# Designing an antibody Fv against a bacterial response regulator

The surface this binder covers is a mostly helical patch on a DNA-binding response regulator from Actinomycetota, where charged side chains lie among alanines and leucines. All structures and outcomes here are computed rather than measured, with effects on binding predicted from modelled interfaces.

Target sequence: MTRVVAFVPDLMDRSRLMGTPGLELADRLEDLQAAATGAQLVLIDLSRPGALEVVPSLAPTPVIGFASHVDRDLLAAARRAGCARAVPRSTVLARRDGLERLLDDQSEDGPA

Starting Fv: VH: QVQLVQSGAEVKKPGASVKVSCKASGYIGDNFFIHWVRQAPGQGLEWIGEFIPKFNLKNYNEKFKSKATMTVDTSTNTAYMELSSLRSEDTAVYYCASDRNPDSDDLEVYWGQGTLVTVSS VL: DIQMTQSPSSLSASVGDRVTITCSASSSANLDYWYQQKPGKAPKLLIYDASKLQSGVPSRFSGSGSGTDYTFTISSLQPEDIATYYCQQFNNKIFTFGQGTKVEIK

The two are predicted to dock like this:
Amino acid sequence: MTRVVAFVPDLMDRSRLMGTPGLELADRLEDLQAAATGAQLVLIDLSRPGALEVVPSLAPTPVIGFASHVDRDLLAAARRAGCARAVPRSTVLARRDGLERLLDDQSEDGPA
Amino acid sequence: QVQLVQSGAEVKKPGASVKVSCKASGYIGDNFFIHWVRQAPGQGLEWIGEFIPKFNLKNYNEKFKSKATMTVDTSTNTAYMELSSLRSEDTAVYYCASDRNPDSDDLEVYWGQGTLVTVSS
Amino acid sequence: DIQMTQSPSSLSASVGDRVTITCSASSSANLDYWYQQKPGKAPKLLIYDASKLQSGVPSRFSGSGSGTDYTFTISSLQPEDIATYYCQQFNNKIFTFGQGTKVEIK
Repeated sequence: MTRVVAFVPDLMDRSRLMGTPGLELADRLEDLQAAATGAQLVLIDLSRPGALEVVPSLAPTPVIGFASHVDRDLLAAARRAGCARAVPRSTVLARRDGLERLLDDQSEDGPA
Repeated sequence: QVQLVQSGAEVKKPGASVKVSCKASGYIGDNFFIHWVRQAPGQGLEWIGEFIPKFNLKNYNEKFKSKATMTVDTSTNTAYMELSSLRSEDTAVYYCASDRNPDSDDLEVYWGQGTLVTVSS
Repeated sequence: DIQMTQSPSSLSASVGDRVTITCSASSSANLDYWYQQKPGKAPKLLIYDASKLQSGVPSRFSGSGSGTDYTFTISSLQPEDIATYYCQQFNNKIFTFGQGTKVEIK
């Protein structure tokens, strides 16, 4: 079973992700590095203050970051910070039952 | 259109430092995704690192991590790279390059004209 | 660190010939780019995302590949194509150039 640790504080996004098999929600960003130990994937809402700055510390665990599709600078910078993928929020919510498969699909990433 | 204009050629002795500048003109603001690349005479291109000032994000090629320091002055749209403890093998043309404004779907890469740094003993 | 091999290191071909350059990496690249560099000039981007032609680049230039293996092709070599060509790949925060391929015309 793929263990996914997620920092998704938005109540609507959190509600839509609840019940997803293998998903653990971290309540605070500062807990994410410790919670990610032994995880196969970290999912992070990049729109939150301090989220991008945490990404380098999560290595070597693969990280999928998400934000609004209009935040192209933020999504590009997330790839440069070490995210394996940086995708629109809708992409994450559409694939919540198979989040690990996002690591294999690069079609929605912009140029680095 | 983005144009990158670099400072002029430098001649240095071993052990000295040099600071190369790269001024962006055009519509860039703090979306200044800057790369530094070098090319020794007769050799290929080497990526030195990248600096994204908007997010204070710096990535260095491990080979250059203790050699190069990248900074940006966003008020003047000028990127800088300082090379320390120069050795003769640091003789090269140093390029800055920038991604274009990321609010477009297409990638564009703009290059400076290059700055020759000569280190002679 | 990513090991990259660009092949060949140099070639000489006639006008009109098909030219193929390969770029291989020790681990899968996220992105692949191809640059042209003429003597005394800065590099120029020709191809991004492995196969997308930059605006203004002649259609005789093309790219393909995925994962660890990428190919750049000039379908009909022209005199103005004398240059050194470089692949560049992005993986895990790091950009890496191939060693370059010098293309000359006979």

HC and LC mark the binder's heavy and light chains. Numbering runs sequentially along each chain rather than following an antibody scheme. Each candidate is compared with its parent, the best design so far.

## 1. HC E50D and HC N59Y

Problem: In CDR-H2, HC E50 lies against target R80 and forms a salt bridge with it, while HC N59 hydrogen-bonds to its backbone. Would ordering HC E50D with HC N59Y give a better binder than the parent?

Solution: No, the prediction is a far worse binder. No reliable bound structure emerges. The shorter aspartate may not reach the arginine, or tyrosine may crowd its backbone, but the two effects cannot be separated.

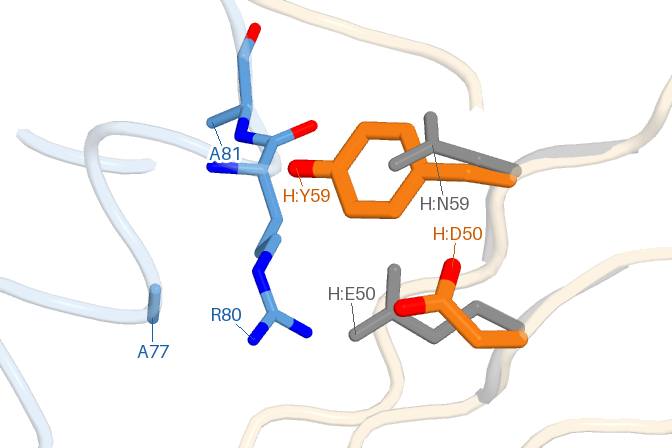
HC E50D and HC N59Y are laid onto the parent's pose near target A77, R80 and A81, with old side chains gray, new ones orange and target residues blue. The close-ups each come from a single predicted structure, whose polar contacts are dashed; some don't hold up in repeat predictions, and the text doesn't count them.

## 2. HC L57I and LC F95W

Problem: HC L57 in CDR-H2 rests against target R80 and A81, and LC F95 in CDR-L3 also meets that arginine. Do HC L57I and LC F95W undermine what the parent does well?

Solution: Yes, they severely undermine predicted binding, leaving the Fv's placement uncertain. Isoleucine branches nearer the backbone and tryptophan is larger, so either might spoil the fit around target R80.

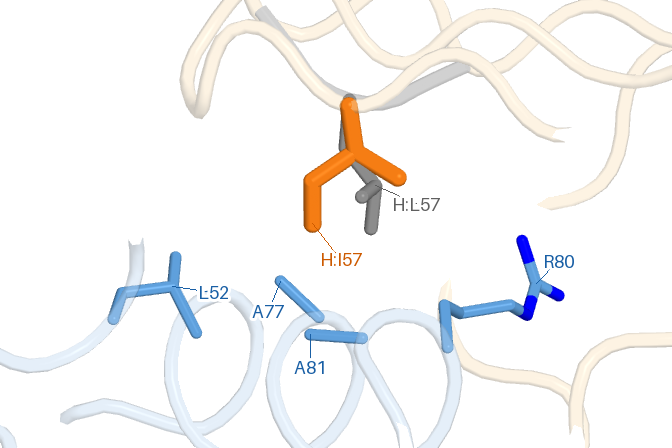
HC L57I is shown with target L52, A77, R80 and A81.

## 3. HC F55L

Problem: The ring of HC F55 in CDR-H2 sits against target L52, D73, L74 and A77. Does HC F55L outperform the parent at binding?

Solution: No, it is predicted to underperform by a wide margin, with no dependable binding geometry. Leucine remains hydrophobic but probably cannot cover this largely nonpolar patch as a broad, flat ring does.

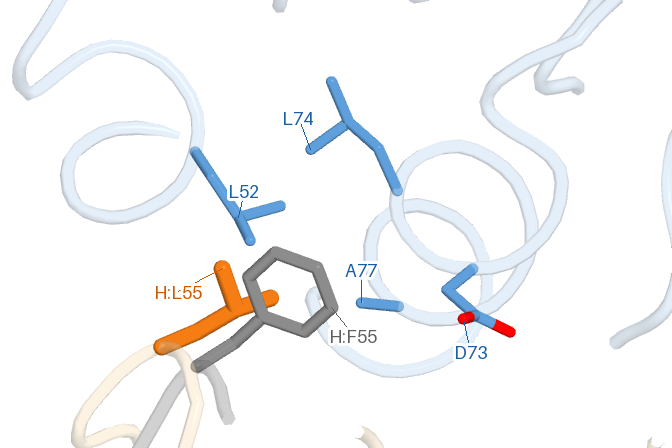
HC F55L is shown with target L52, D73, L74 and A77.

## 4. HC D105E

Problem: HC D105 in CDR-H3 forms a salt bridge with target R72. Is HC D105E tolerated without loss of affinity?

Solution: Yes, predicted affinity is about unchanged, and the parent stays. The longer glutamate only grazes target R72, which suggests that this salt bridge contributes little.

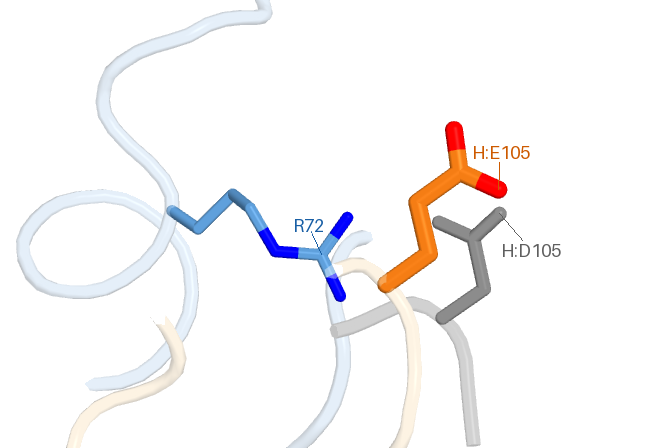
HC D105E is shown with target R72.

## 5. LC Y33F

Problem: LC Y33 in CDR-L1 just brushes A112, the target's last residue. Would ordering LC Y33F give a better binder?

Solution: No, an equivalent binder is expected, so the change is not kept. Phenylalanine makes the same faint contact, and the tyrosine hydroxyl appears dispensable.

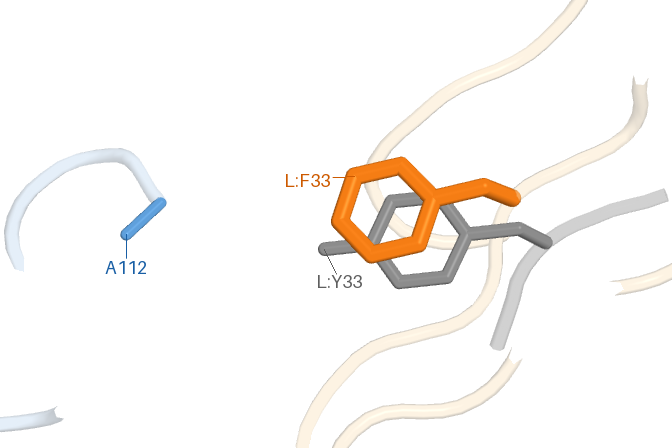
LC Y33F is shown with target A112.

## 6. LC F90W

Problem: LC F90 in CDR-L3 lies against target R80. Does LC F90W undermine the parent's hold on the target?

Solution: Yes, predicted binding weakens. Tryptophan contacts both target R79 and R80, while the backbone hydrogen bond from HC P102 to target R72 disappears. The larger ring may shift the Fv into a less favorable fit despite touching more of the target.

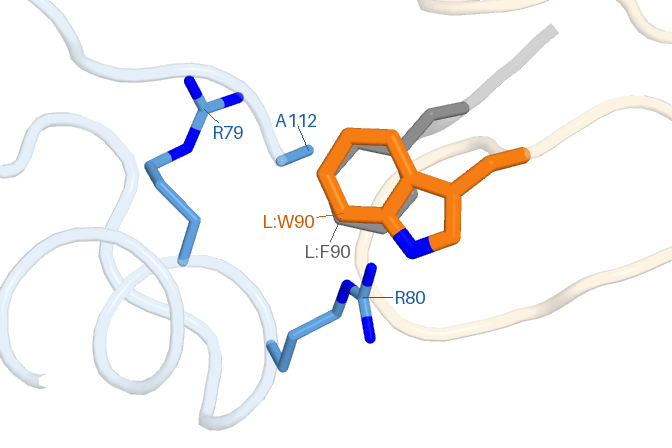
LC F90W is shown with target R79, R80 and A112.

## 7. HC I52M

Problem: HC I52 in CDR-H2 nestles against target A77 and R80. Does HC I52M outperform the parent?

Solution: No, it falls far behind in predicted binding, and no trustworthy complex is found. Compact, branched isoleucine probably fits against the helix in a way that long, flexible methionine cannot.

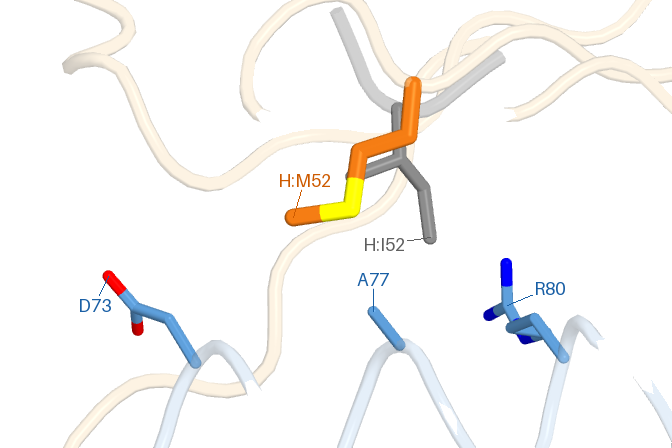
HC I52M is shown with target D73, A77 and R80.

## 8. LC Y33S

Problem: LC Y33 has only its glancing contact with target A112. Is LC Y33S, which removes the ring, tolerated without loss of affinity?

Solution: Yes, computed affinity is about the same, and the parent is retained. Serine makes no persistent target contact. With phenylalanine also tolerated, this position seems to matter little to the interface.

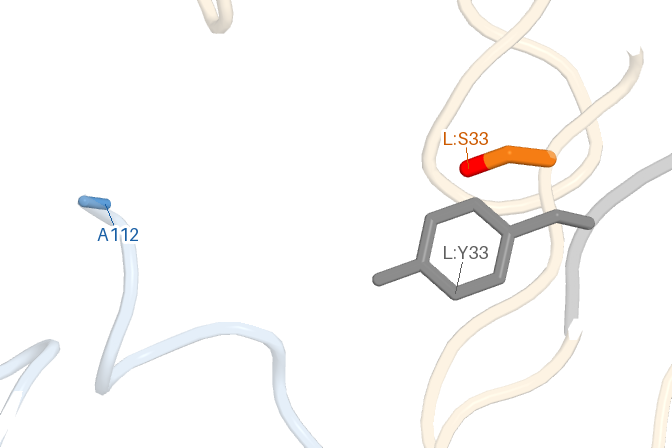
LC Y33S is shown with target A112.

## 9. HC E50Y and LC F90G

Problem: HC E50 pairs with the charge of target R80, and LC F90 presses against the same residue. Would ordering HC E50Y with LC F90G give a better binder?

Solution: No, a much worse binder is predicted, with no well-defined bound position. Losing the negative charge, adding tyrosine's bulk or removing the LC ring could each disrupt the pocket for target R80, so neither change can be blamed alone.

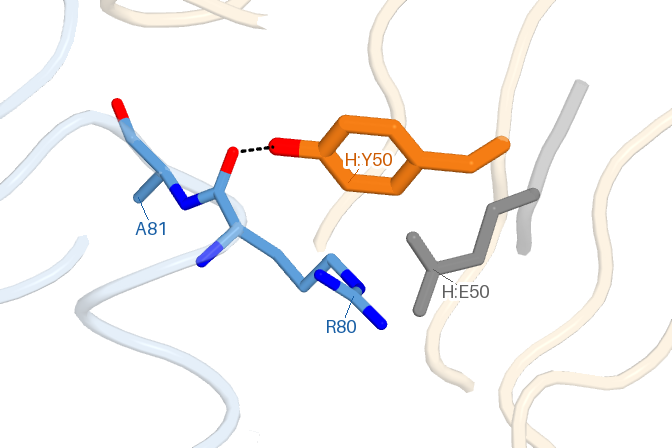
HC E50Y is shown with target R80 and A81.

## 10. HC P102G

Problem: HC P102 in CDR-H3 touches target D73 and hydrogen-bonds through its backbone to target R72. Does HC P102G undermine what the parent does well?

Solution: No, it keeps pace in predicted binding, though it is not adopted. Glycine preserves the hydrogen bond, while the contact with target D73 and the HC D105 salt bridge to target R72 are lost. A bond made by the backbone needs no side chain, which may explain the tolerance.

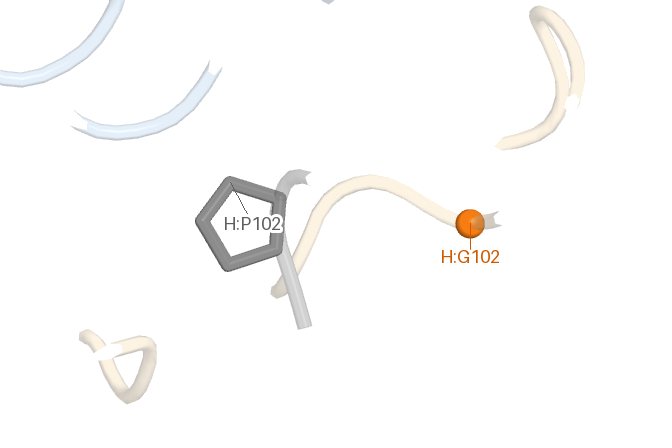
HC P102G is shown with the parent laid onto the candidate's pose and no target residue near enough to draw.

## 11. HC N31H

Problem: HC N31 in CDR-H1 leans on target D73 and hydrogen-bonds to it. Does HC N31H outperform the parent, still the starting design?

Solution: Yes, it is predicted to outperform it and becomes the new parent. Histidine keeps the hydrogen bond, and HC R100 gains a salt bridge to target D73, although HC P102 loses its bond to target R72. The benefit may be indirect, through better charge pairing around the aspartate.

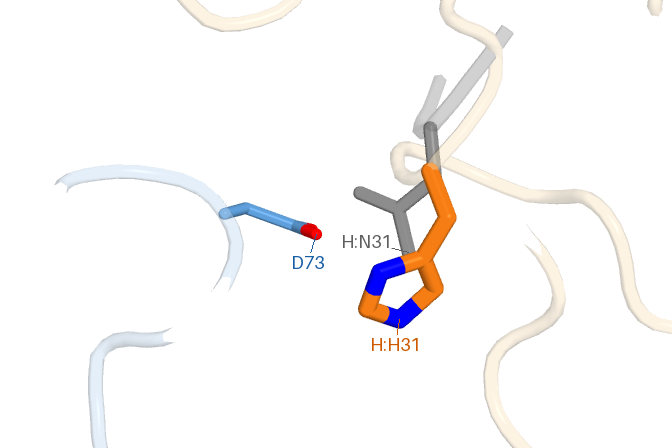
HC N31H is shown with target D73.

## 12. HC F55L with HC H31 present

Problem: In the new parent, HC F55 still covers target L52, D73, L74 and A77. Is HC F55L tolerated in this background?

Solution: No, much of the predicted affinity is lost, and again the Fv cannot be placed reliably. The same result in two backgrounds strengthens the inference that this patch needs the ring's size or shape.

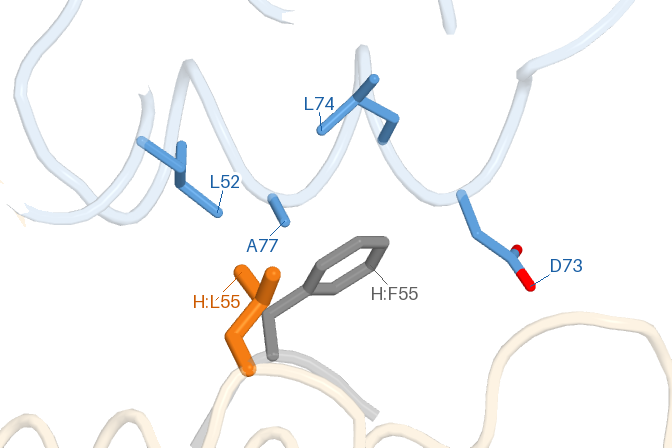
HC F55L is laid onto the parent's pose beside target L52, D73, L74 and A77.

## 13. HC N101H and LC L31E

Problem: HC N101 in CDR-H3 has no lasting target contact, while LC L31 in CDR-L1 rests on target A112. Would ordering HC N101H with LC L31E give a better binder?

Solution: Yes, a better binder is predicted, and both changes carry forward. LC E31 still touches target A112 and adds a salt bridge to target R79, while LC K93 gains contact with target R80. HC H101 makes no consistent contact here. The new charge pair is a plausible cause, but neither change is tested alone.

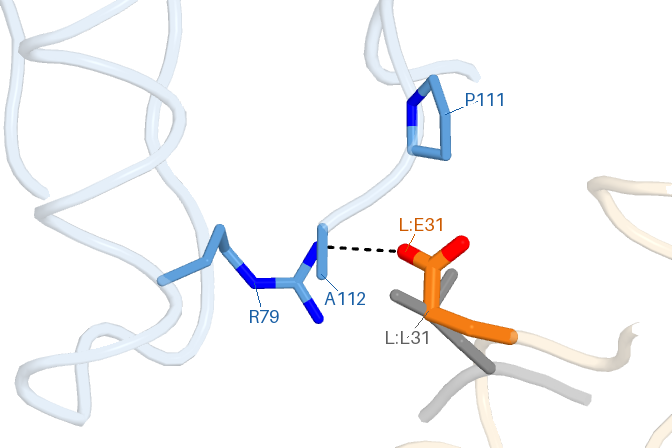
LC L31E is shown with target R79, P111 and A112.

## 14. HC D103P

Problem: HC D103 in CDR-H3 does not steadily touch the target. Does HC D103P undermine what the parent does well?

Solution: No, it builds on the parent's predicted binding and is kept. Proline only skims target V70 and R72. Elsewhere, HC F33 gains contact with target A77 and R80, and HC F55 trades target D73 for E53. Target D73 also loses its hydrogen bond with HC H31 and a salt bridge with HC K54. These mixed shifts do not clearly explain the gain; proline may stiffen the loop in a useful shape.

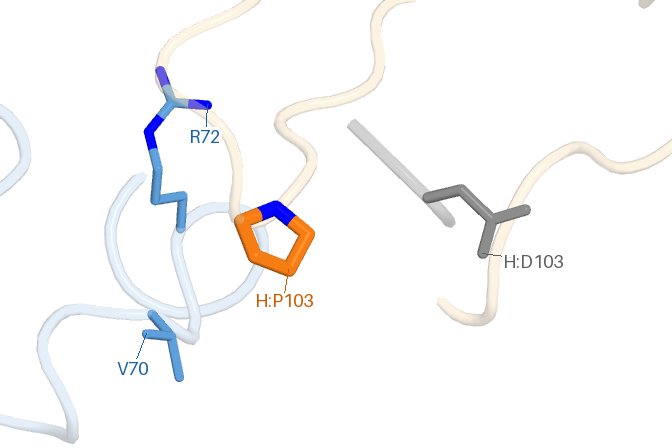
HC D103P is shown near target V70 and R72, with the parent laid onto the candidate's pose.

## 15. HC P102L

Problem: In this parent, the backbone of HC P102 again hydrogen-bonds to target R72. Does HC P102L outperform the parent?

Solution: No, it is predicted to underperform and is dropped. Leucine scarcely reaches target R72, and the bond is gone. So are the backbone bonds from HC S104 to target R72 and HC H101 to target D73, along with the HC F55 contact with target E53. Since glycine is tolerated in an earlier parent, leucine's bulk may be what disturbs the loop.

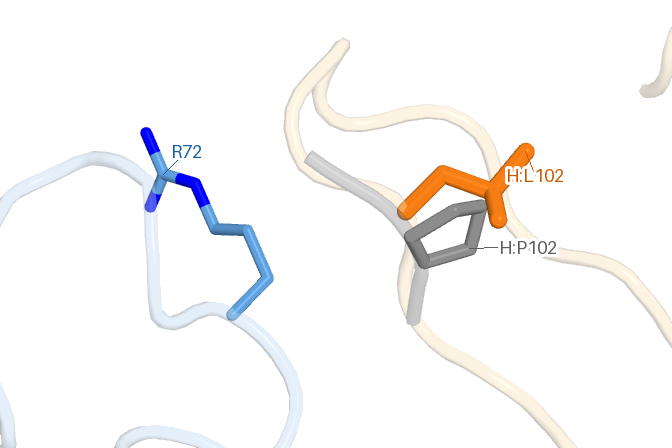
HC P102L is shown with target R72.

## What this target wants from a binder

The best design is candidate 14, which carries HC N31H, HC N101H, HC D103P and LC L31E and is predicted to bind far better than the start.

Final Fv: VH: QVQLVQSGAEVKKPGASVKVSCKASGYIGDHFFIHWVRQAPGQGLEWIGEFIPKFNLKNYNEKFKSKATMTVDTSTNTAYMELSSLRSEDTAVYYCASDRHPPSDDLEVYWGQGTLVTVSS VL: DIQMTQSPSSLSASVGDRVTITCSASSSANEDYWYQQKPGKAPKLLIYDASKLQSGVPSRFSGSGSGTDYTFTISSLQPEDIATYYCQQFNNKIFTFGQGTKVEIK

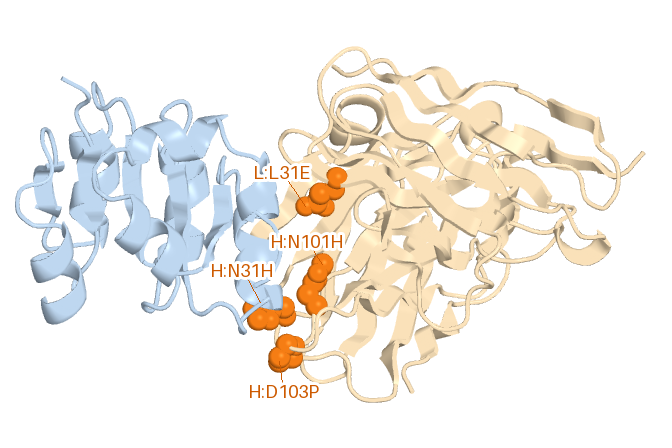
The final complex is shown with the target pale blue, the binder pale orange and side chains that differ from the start as orange spheres.

The predictions favor enclosing target R80 with both charge and nonpolar surface. Acidic HC E50 and HC D99 supply salt bridges, and HC N59 bonds to its backbone. Aromatic HC F33, LC F90 and LC F95 join aliphatic HC I52 and HC L57 around it. Beside target L52 and A77, phenylalanine is preferred at HC 55.

Around target R72 and D73, they favor a CDR-H3 that offers backbone hydrogen bonds, made in the final model by HC H101, P102, S104 and D106. Proline at HC 103 and histidine at HC 31 each improve predicted binding. HC H101 and LC E31 are favored as a pair, although the glutamate's salt bridge is not among the final contacts.

LC 33 and HC 105 accept the substitutions tried. The predictions argue against leucine at HC 55 or HC 102, methionine at HC 52, tryptophan at LC 90, and the paired changes around target R80, where even conservative-looking swaps are costly.